# Mutating a helical minibinder against a bacterial PIN domain protein

The starting design was an 84-residue minibinder that laid its second helix across a largely helical surface of its target, a bacterial PIN domain-containing protein.

Target sequence: MIVLDTHALLWWTLDPSQLSRKAKSTCSPIEEQGAYISSISIWELGVKIRNKKLDIGMSIREYAEKIRRLGSIEIVPVTESIWIRNLELEWDHRDPADRTIVATALTLDLPILSKDKIIRTFKGVKSIW

Starting binder sequence: SRAQREALRARIFRRFRELVEEGRENGPRWSERERRRFRNNVYLALLRAKSQAAQLSAADLEEIDRYERILRELIAEAERIAAQ

A model of the two together, with the target as the first chain:
């Protein structure tokens, strides 16, 4: 089981050629074991689509619906406990989305699949790439 | 480029053909886990094709719709066999 960050989700679902060899092998069991994403990743992608910085050939509503139909990805809501853990992270990185994804992974006790160097160098969470 | 679009098209339809073959040959004997994996793989292939629709012709889109119907029927048949 693993938590995907926003880019890892996008690449695994739409463009797996962007995944490293290790990231691909880490995603290989998703069809059977599943994976998690934070609902904040849907918001991040939606903002990029709205702002014309990302084109995935469908609306964010359509994308989220198709993600749910896969059955192998669970979209985790951002609960009060996750927000509190986000705030308590001893991490000077201020991006709310990155902090929420990390807080979600810590709450689930799971590693994060992420290419983002800022996440990968944070010692408070296990990451894979 | 035109060559890149042809390669994309070929990859999409090769994947659909692979899934049809897998479902026809193996579907009747799948466990619940194998049926979920197949369903996941079908919907993932459809999602990826949808994301590329702007690079595909109207004829290609019709053919994708045909594959969708075939693949959904294979999923449904495997579910019916399992329910017996």
């Amino acid at each position: 089981m693993i938590v995907l960050d926003t880019h890892a989700l996008l690449w695994w679902t739409l463009d797996p050629s962007q995944l490293s060899r290790k990231a691909k092998s880490t995603c290989s069991p998703i069809e059977e074991q599943g994976a998690y994403i934070s609902s904040i990743s849907i918001w991040e992608l939606g903002v990029k689509i709205r702002n014309k910085k990302l084109d995935i050939g469908m609306s964010i509503r359509e994308y989220a619906e198709k993600i749910r139909r896969l059955g192998s990805i669970e979209i985790v809501p951002v609960t009060e406990s996750i927000w509190i853990r986000n705030l308590e992270l001893e991490w000077d990185h201020r991006d709310p989305a990155d902090r929420t994804i990390v807080a979600t992974a810590l709450t689930l006790d799971l590693p994060i699949l992420s290419k983002d160097k800022i996440i990968r160098t944070f010692k408070g969470v296990k990451s894979i790439w | 480029s035109r060559a890149q679009r042809e390669a994309l098209r070929a990859r999409i339809f090769r994947r659909f053909r692979e899934l049809v073959e897998e479902g026809r040959e193996n579907g009747p004997r799948w466990s619940e886990r194998e049926r979920r994996r197949f369903r996941n793989n079908v919907y993932l292939a459809l999602l990826r094709a949808k994301s590329q629709a702007a690079q595909l012709s109207a004829a290609d889109l019709e053919e994708i719709d045909r594959y969708e119907r075939i693949l959904r029927e294979l999923i449904a048949e495997a579910e019916r066999i399992a329910a017996q």

At the centre of the interface, binder L44 rested against target W12, T13 and L70, and binder L47 against target T13, L14, M58 and K66. Binder R48 hydrogen-bonded to the backbone of target W12 and T13. Toward one end of the helix, binder R37 and N40 lay against target E31, and binder R39 bonded to the backbone of target R69. Toward the other, binder K50 and S51 touched target M58 and L14, respectively.

All structures and binding effects described here are computed predictions, not experimental findings.

## Round 1: N40R

N40R, in helix 2, was computed to be unfavorable relative to the starting design. Arginine kept the contact with target E31 and reached target L70, but gave up asparagine's hydrogen bond to target S72. The new contact apparently did not repay that loss, and N40 stayed.

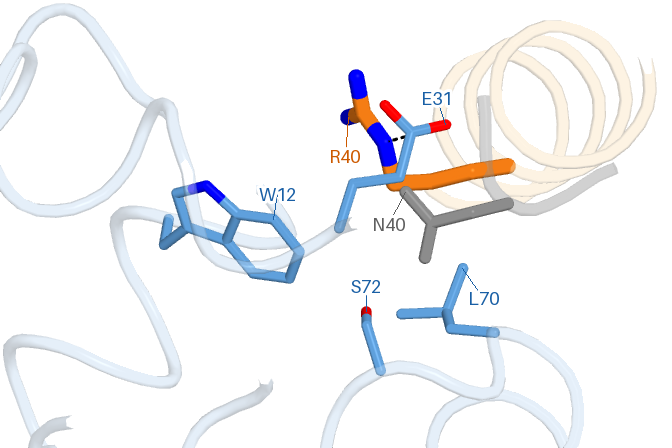
N40R beside target W12, E31, L70 and S72, with the old side chain gray, the new one orange and target residues blue. Throughout, dashed lines are the polar contacts of just the one model drawn; the text follows the consensus of the predictions, so the two can differ.

## Round 2: E63R

In helix 3, E63R was predicted to be advantageous and was carried forward. Neither side chain made a lasting contact with the target, so direct contacts do not explain the gain.

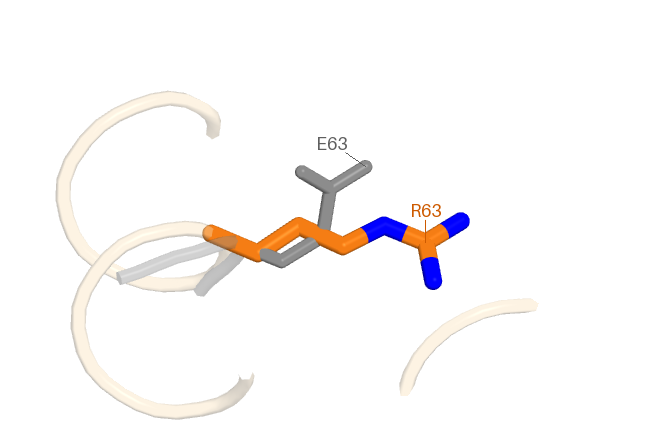
E63R, with no target residue close enough to be drawn.

## Round 3: K50R

K50R, in helix 2, was computed to be favorable and joined E63R in the best design so far. Lysine had touched target M58 and K66 and formed a salt bridge with target E62. Arginine kept only the bridge and sat near the like charge of target K66.

The benefit may have arisen elsewhere. Binder E68 gained a salt bridge to target K66, binder Y43 settled against that same lysine, and binder R48 reached target L14, although binder R37 left target E32.

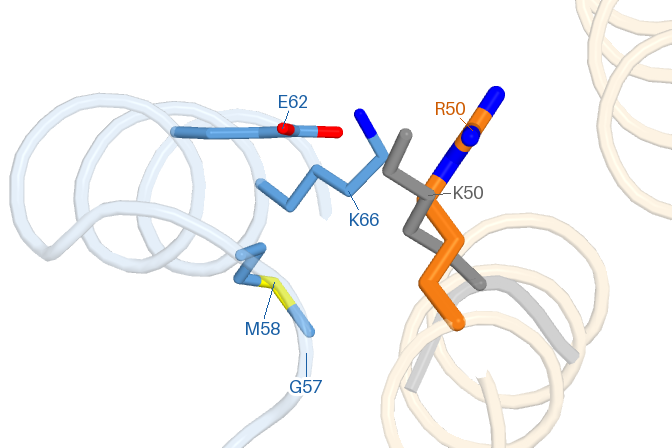
K50R beside target G57, M58, E62 and K66.

## Round 4: R33E

The charge reversal R33E was predicted to be strongly damaging and was discarded. Early in helix 2, R33 had formed a salt bridge with target E32. The mutant could not be placed reliably on the target, plausibly because an attraction had become a repulsion.

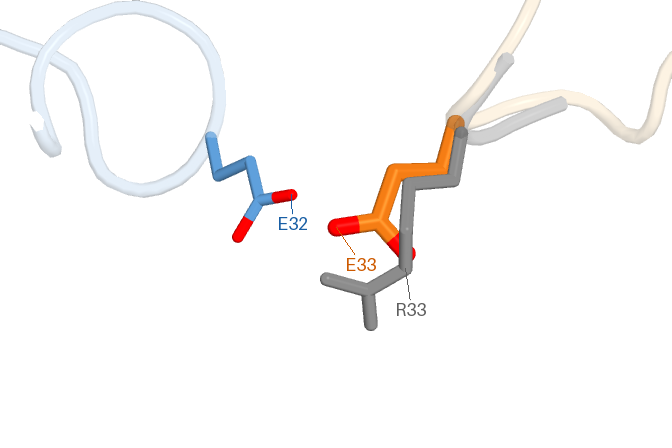
R33E laid onto the earlier design's pose, beside target E32.

## Round 5: L44W

L44W was computed to be highly unfavorable, so L44 remained. Leucine had fitted among target W12, T13 and L70, whereas the mutant had no dependable binding mode. Tryptophan is also hydrophobic, but its rigid double ring was probably too large for this space.

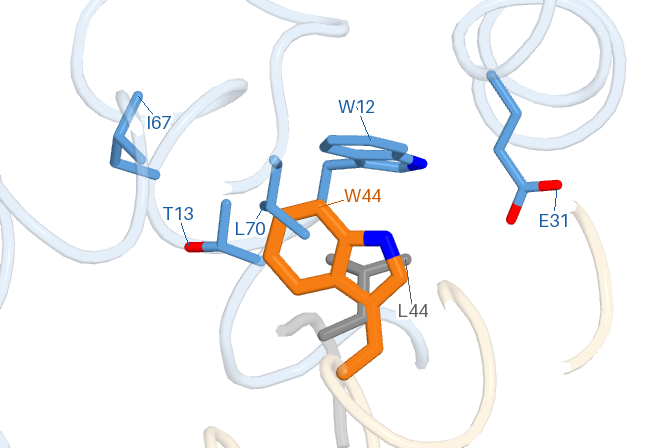
L44W among target W12, T13, E31, I67 and L70.

## Round 6: R48W

Predicted to be severely damaging, R48W was set aside. Arginine had hydrogen-bonded to the backbone of target W12 and T13 while lying against target L14 and P16. Tryptophan presumably could not reproduce this combination of reach and hydrogen bonding, and the binder's placement became uncertain.

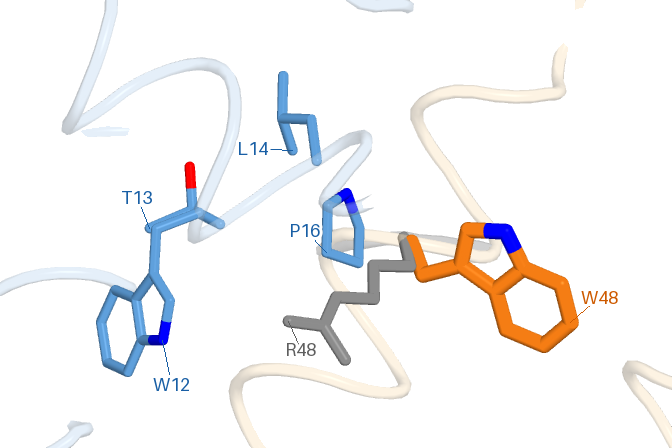
R48W laid onto the earlier design's pose, beside target W12, T13, L14 and P16.

## Round 7: N40W

N40W was computed to be strongly unfavorable and was not kept. The ring touched target W12, E31 and L70, but the hydrogen bond to target S72 disappeared. Although binder S51 reached target I56, binder R39 lost its bond to the backbone of target R69, and binder Y43 left target K66 and L70. The bulky ring seems to have made its contacts at its neighbours' expense.

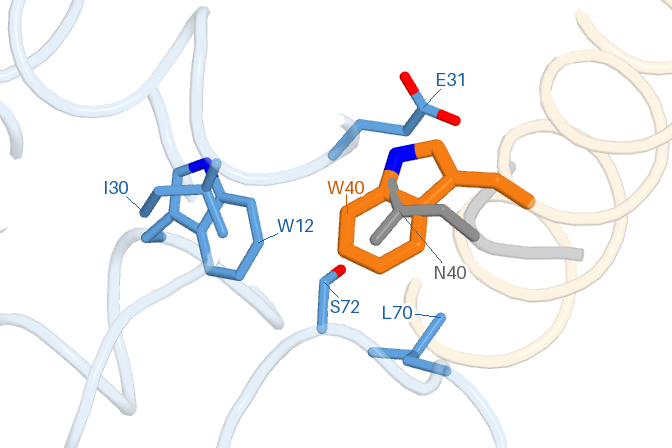
N40W beside target W12, I30, E31, L70 and S72.

## Round 8: R48I

R48I was predicted to be highly damaging, and arginine was retained. Isoleucine's short, branched side chain cannot hydrogen-bond to the backbone of target W12 and T13, which may explain why no convincing complex emerged.

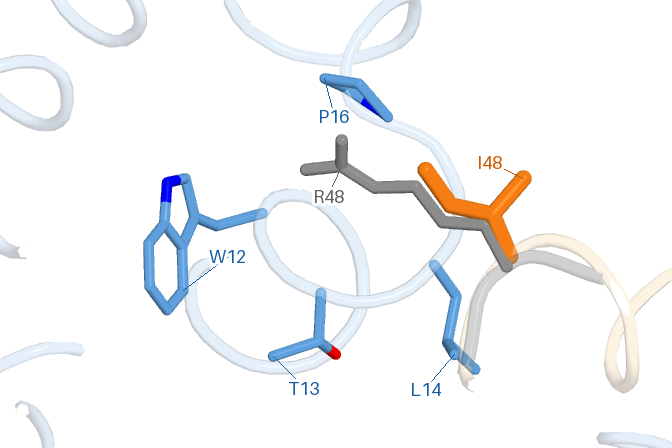
R48I laid onto the earlier design's pose, near target W12, T13, L14 and P16.

## Round 9: R33M

The neutral replacement R33M was computed to be very unfavorable and was dropped. Methionine still touched target E32 but could not form a salt bridge. Binder Y43 also lost target K66, while binder R72 lost a salt bridge to target E65 and a contact with target R69. Together with R33E, this suggested that position 33 needed the positive charge itself, since avoiding repulsion was not enough.

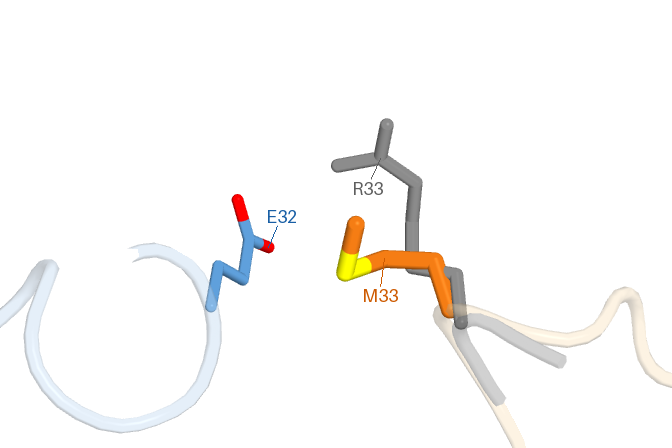
R33M beside target E32.

## Round 10: E68W

In helix 3, E68W was predicted to be strongly damaging and was rejected. Glutamate had paired with target K66, whereas tryptophan found no steady partner. Binder N40 switched its hydrogen bond from target S72 to the backbone of target E31, binder R39 lost its backbone bond to target R69, and binder Y43 left target K66. The salt bridge may therefore have helped seat helix 2 as well.

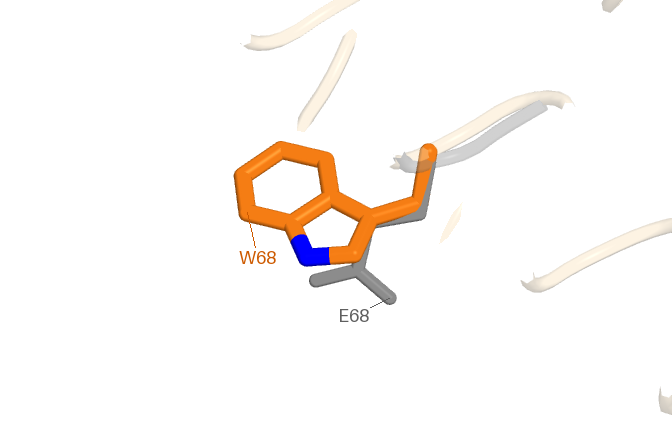
E68W with the old binder laid onto the new pose and no target residue close enough to be drawn.

## Round 11: R48H

R48H was computed to be highly unfavorable, leaving the best design so far unchanged. Histidine can donate a hydrogen bond, but was probably too short to reach the backbone of target W12 and T13 as arginine had. The mutant had no well-defined position on the target.

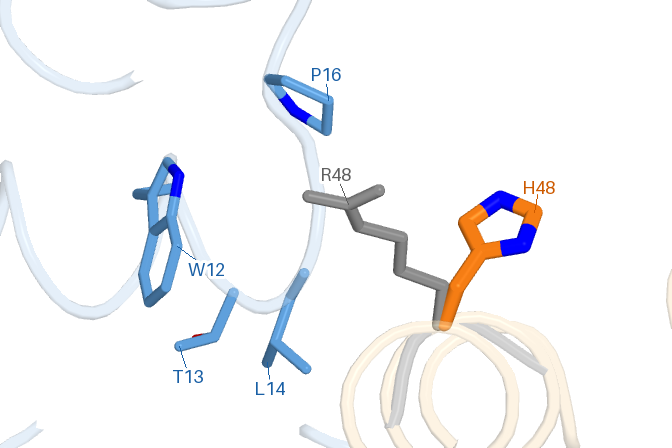
R48H laid onto the earlier design's pose, beside target W12, T13, L14 and P16.

## Round 12: N40R

Made this time in the design carrying K50R/E63R, N40R was predicted to be advantageous and was carried forward. As in round 1, arginine gave up the hydrogen bond to target S72 and touched target E31 and L70. Now, however, it also formed a salt bridge with target E31, which plausibly tipped the balance. A mutation's predicted value can thus depend on the sequence in which it is made.

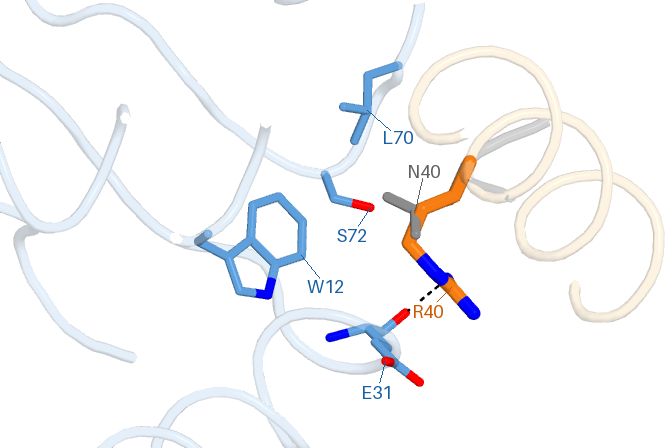
N40R beside target W12, E31, L70 and S72.

## Round 13: R48Y

Against the new best design so far, R48Y was computed to be strongly unfavorable and was discarded. No reliable complex was obtained. Tyrosine's hydroxyl, held on a rigid ring, was apparently no substitute for arginine's flexible, charged reach to the backbone of target W12 and T13.

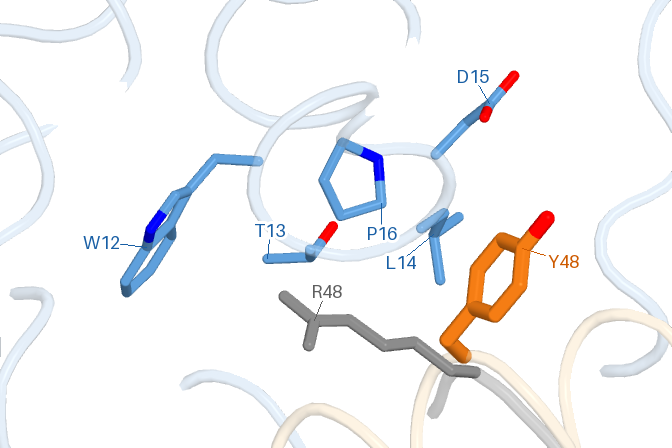
R48Y beside target W12, T13, L14, D15 and P16.

## Round 14: R48L

R48L was predicted to be severely damaging and was not adopted. Leucine might have suited the nonpolar target L14 and P16, yet the binder could not be confidently positioned. Like the other replacements here, it suggested that nonpolar contact could not make up for arginine's hydrogen bonds to the target backbone.

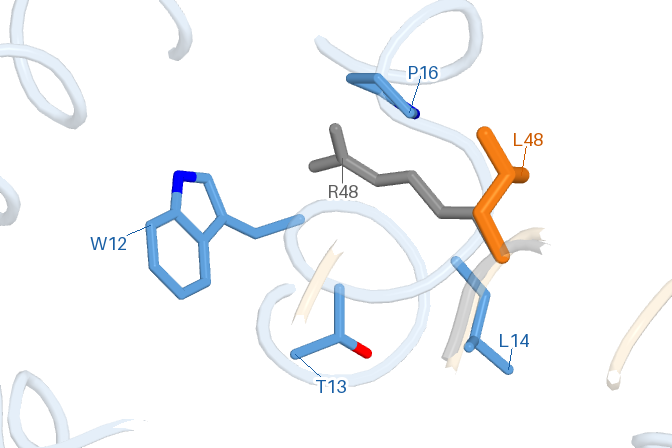
R48L laid onto the earlier design's pose, near target W12, T13, L14 and P16.

## Round 15: L47R

Computed to be highly unfavorable, L47R was rejected. Leucine had nestled among target T13, L14, M58, Y63 and K66, and the mutant lacked a credible binding mode. Burying a longer, charged side chain in this largely nonpolar site was probably too costly.

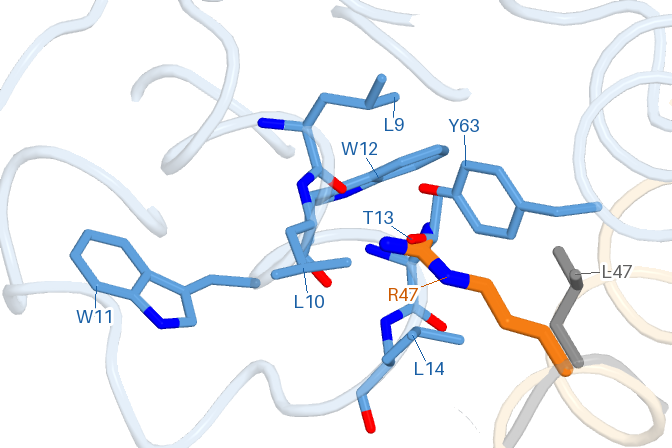
L47R laid onto the earlier design's pose, near target residues L9 through L14 and Y63.

## Round 16: L46S

L46S, in helix 2, was predicted to be very damaging, so L46 stayed. Leucine had leaned on target K66, but the small, polar serine made no lasting contact. Binder R39 also lost its hold on target R69 and L70, including the backbone hydrogen bond. Leucine may have both covered the lysine's hydrocarbon stem and steadied the helix.

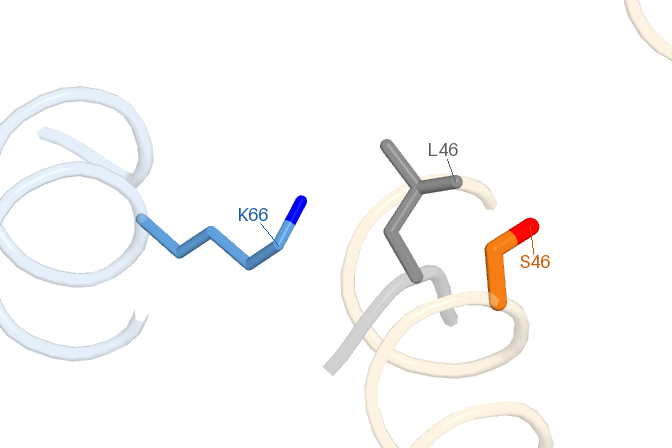
L46S beside target K66.

## Round 17: R37A

R37A was predicted to be tolerated, with essentially no change, and was not carried forward. Although R37 had touched target E31 and E32 at the start, it had no steady contact by this stage. Alanine had none either, so there was probably little to lose.

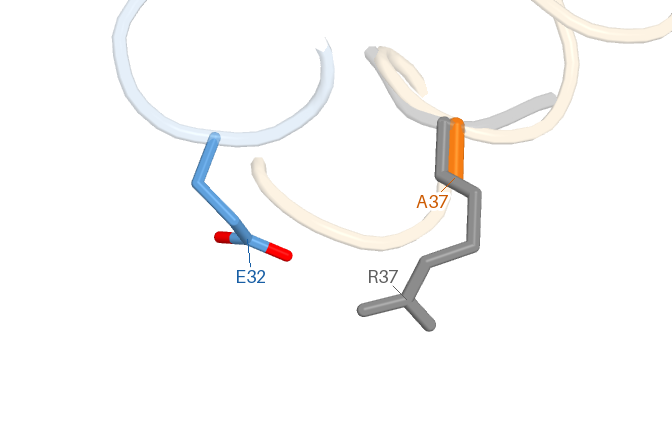
R37A near target E32.

## Round 18: E68L

E68L was computed to be strongly unfavorable and was dropped. The salt bridge to target K66 vanished with no steady contact in its place, and binder R39 came away from target R69 and L70. Since leucine and tryptophan fared alike, the missing negative charge was a likelier cause than size.

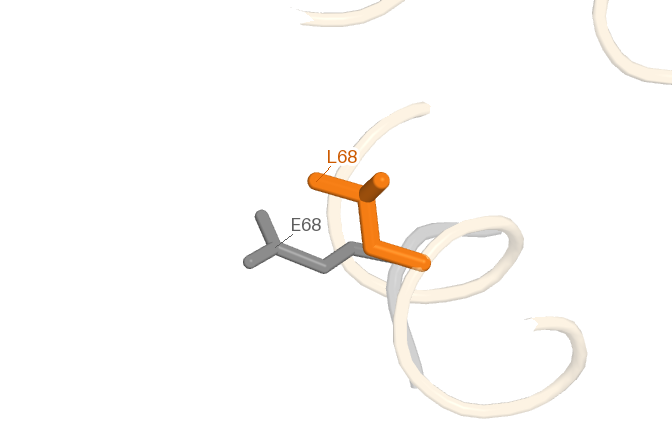
E68L with the old binder laid onto the new pose and no target residue near enough to be drawn.

## Round 19: R50Q

R50Q was computed to be about neutral, and R50 was retained. Glutamine replaced the salt bridge to target E62 with hydrogen bonds to target E62 and K66, while binder L44 regained a contact with target T13 that had been lost in round 12. These gains, with the removal of a like charge near target K66, may have offset the lost bridge.

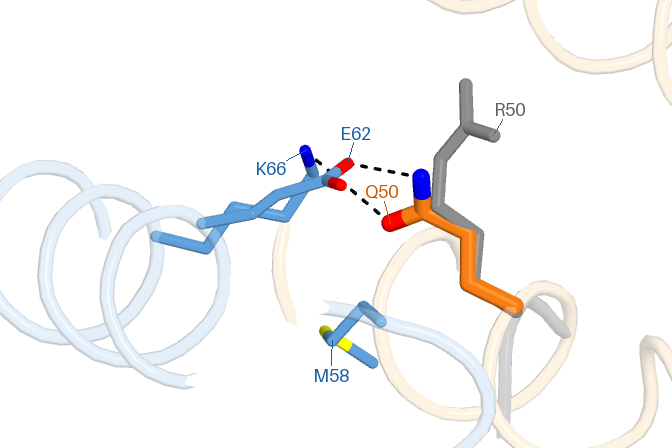
R50Q beside target M58, E62 and K66.

## The final design: N40R/K50R/E63R

The best design overall was the one from round 12. Its mutations, N40R/K50R/E63R, were together computed to be strongly favorable relative to the start, and its interface was predicted with confidence.

Final binder sequence: SRAQREALRARIFRRFRELVEEGRENGPRWSERERRRFRRNVYLALLRARSQAAQLSAADLERIDRYERILRELIAEAERIAAQ

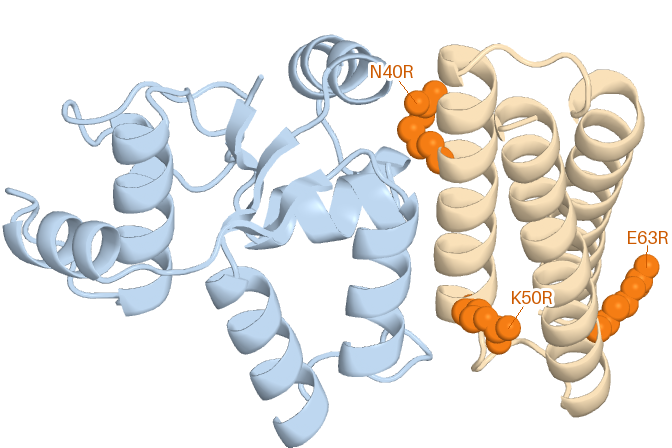
The final complex, with the target pale blue, the binder pale orange and the N40R/K50R/E63R side chains as orange spheres.

## What this target wants from a binder

The predictions favored a helix with leucines at binder positions 44 and 47, facing the nonpolar patch formed by target W12, L14, M58, Y63 and L70. Beside them, they favored leucine at 46 against target K66 and arginine at 48 for the backbone of target W12 and T13. No aromatic or aliphatic replacement tried could stand in for that arginine.

Around this centre, the predictions favored complementary charges: binder R33 for target E32, binder E68 for target K66, and binder R40 where it could form a salt bridge with target E31. At binder position 50, facing target E62, arginine was preferred to lysine, and glutamine served about as well as arginine. Arginine was also favored at binder position 63 despite making no steady contact, while position 37 tolerated alanine. Binder R39 and Y43 lay against target R69 and L70 but were never mutated, so their preferences remain untested.

The predictions argued against tryptophan at binder positions 40 and 44, a buried arginine at 47, serine at 46, replacement of R48, and removal of the charge at 33 or 68.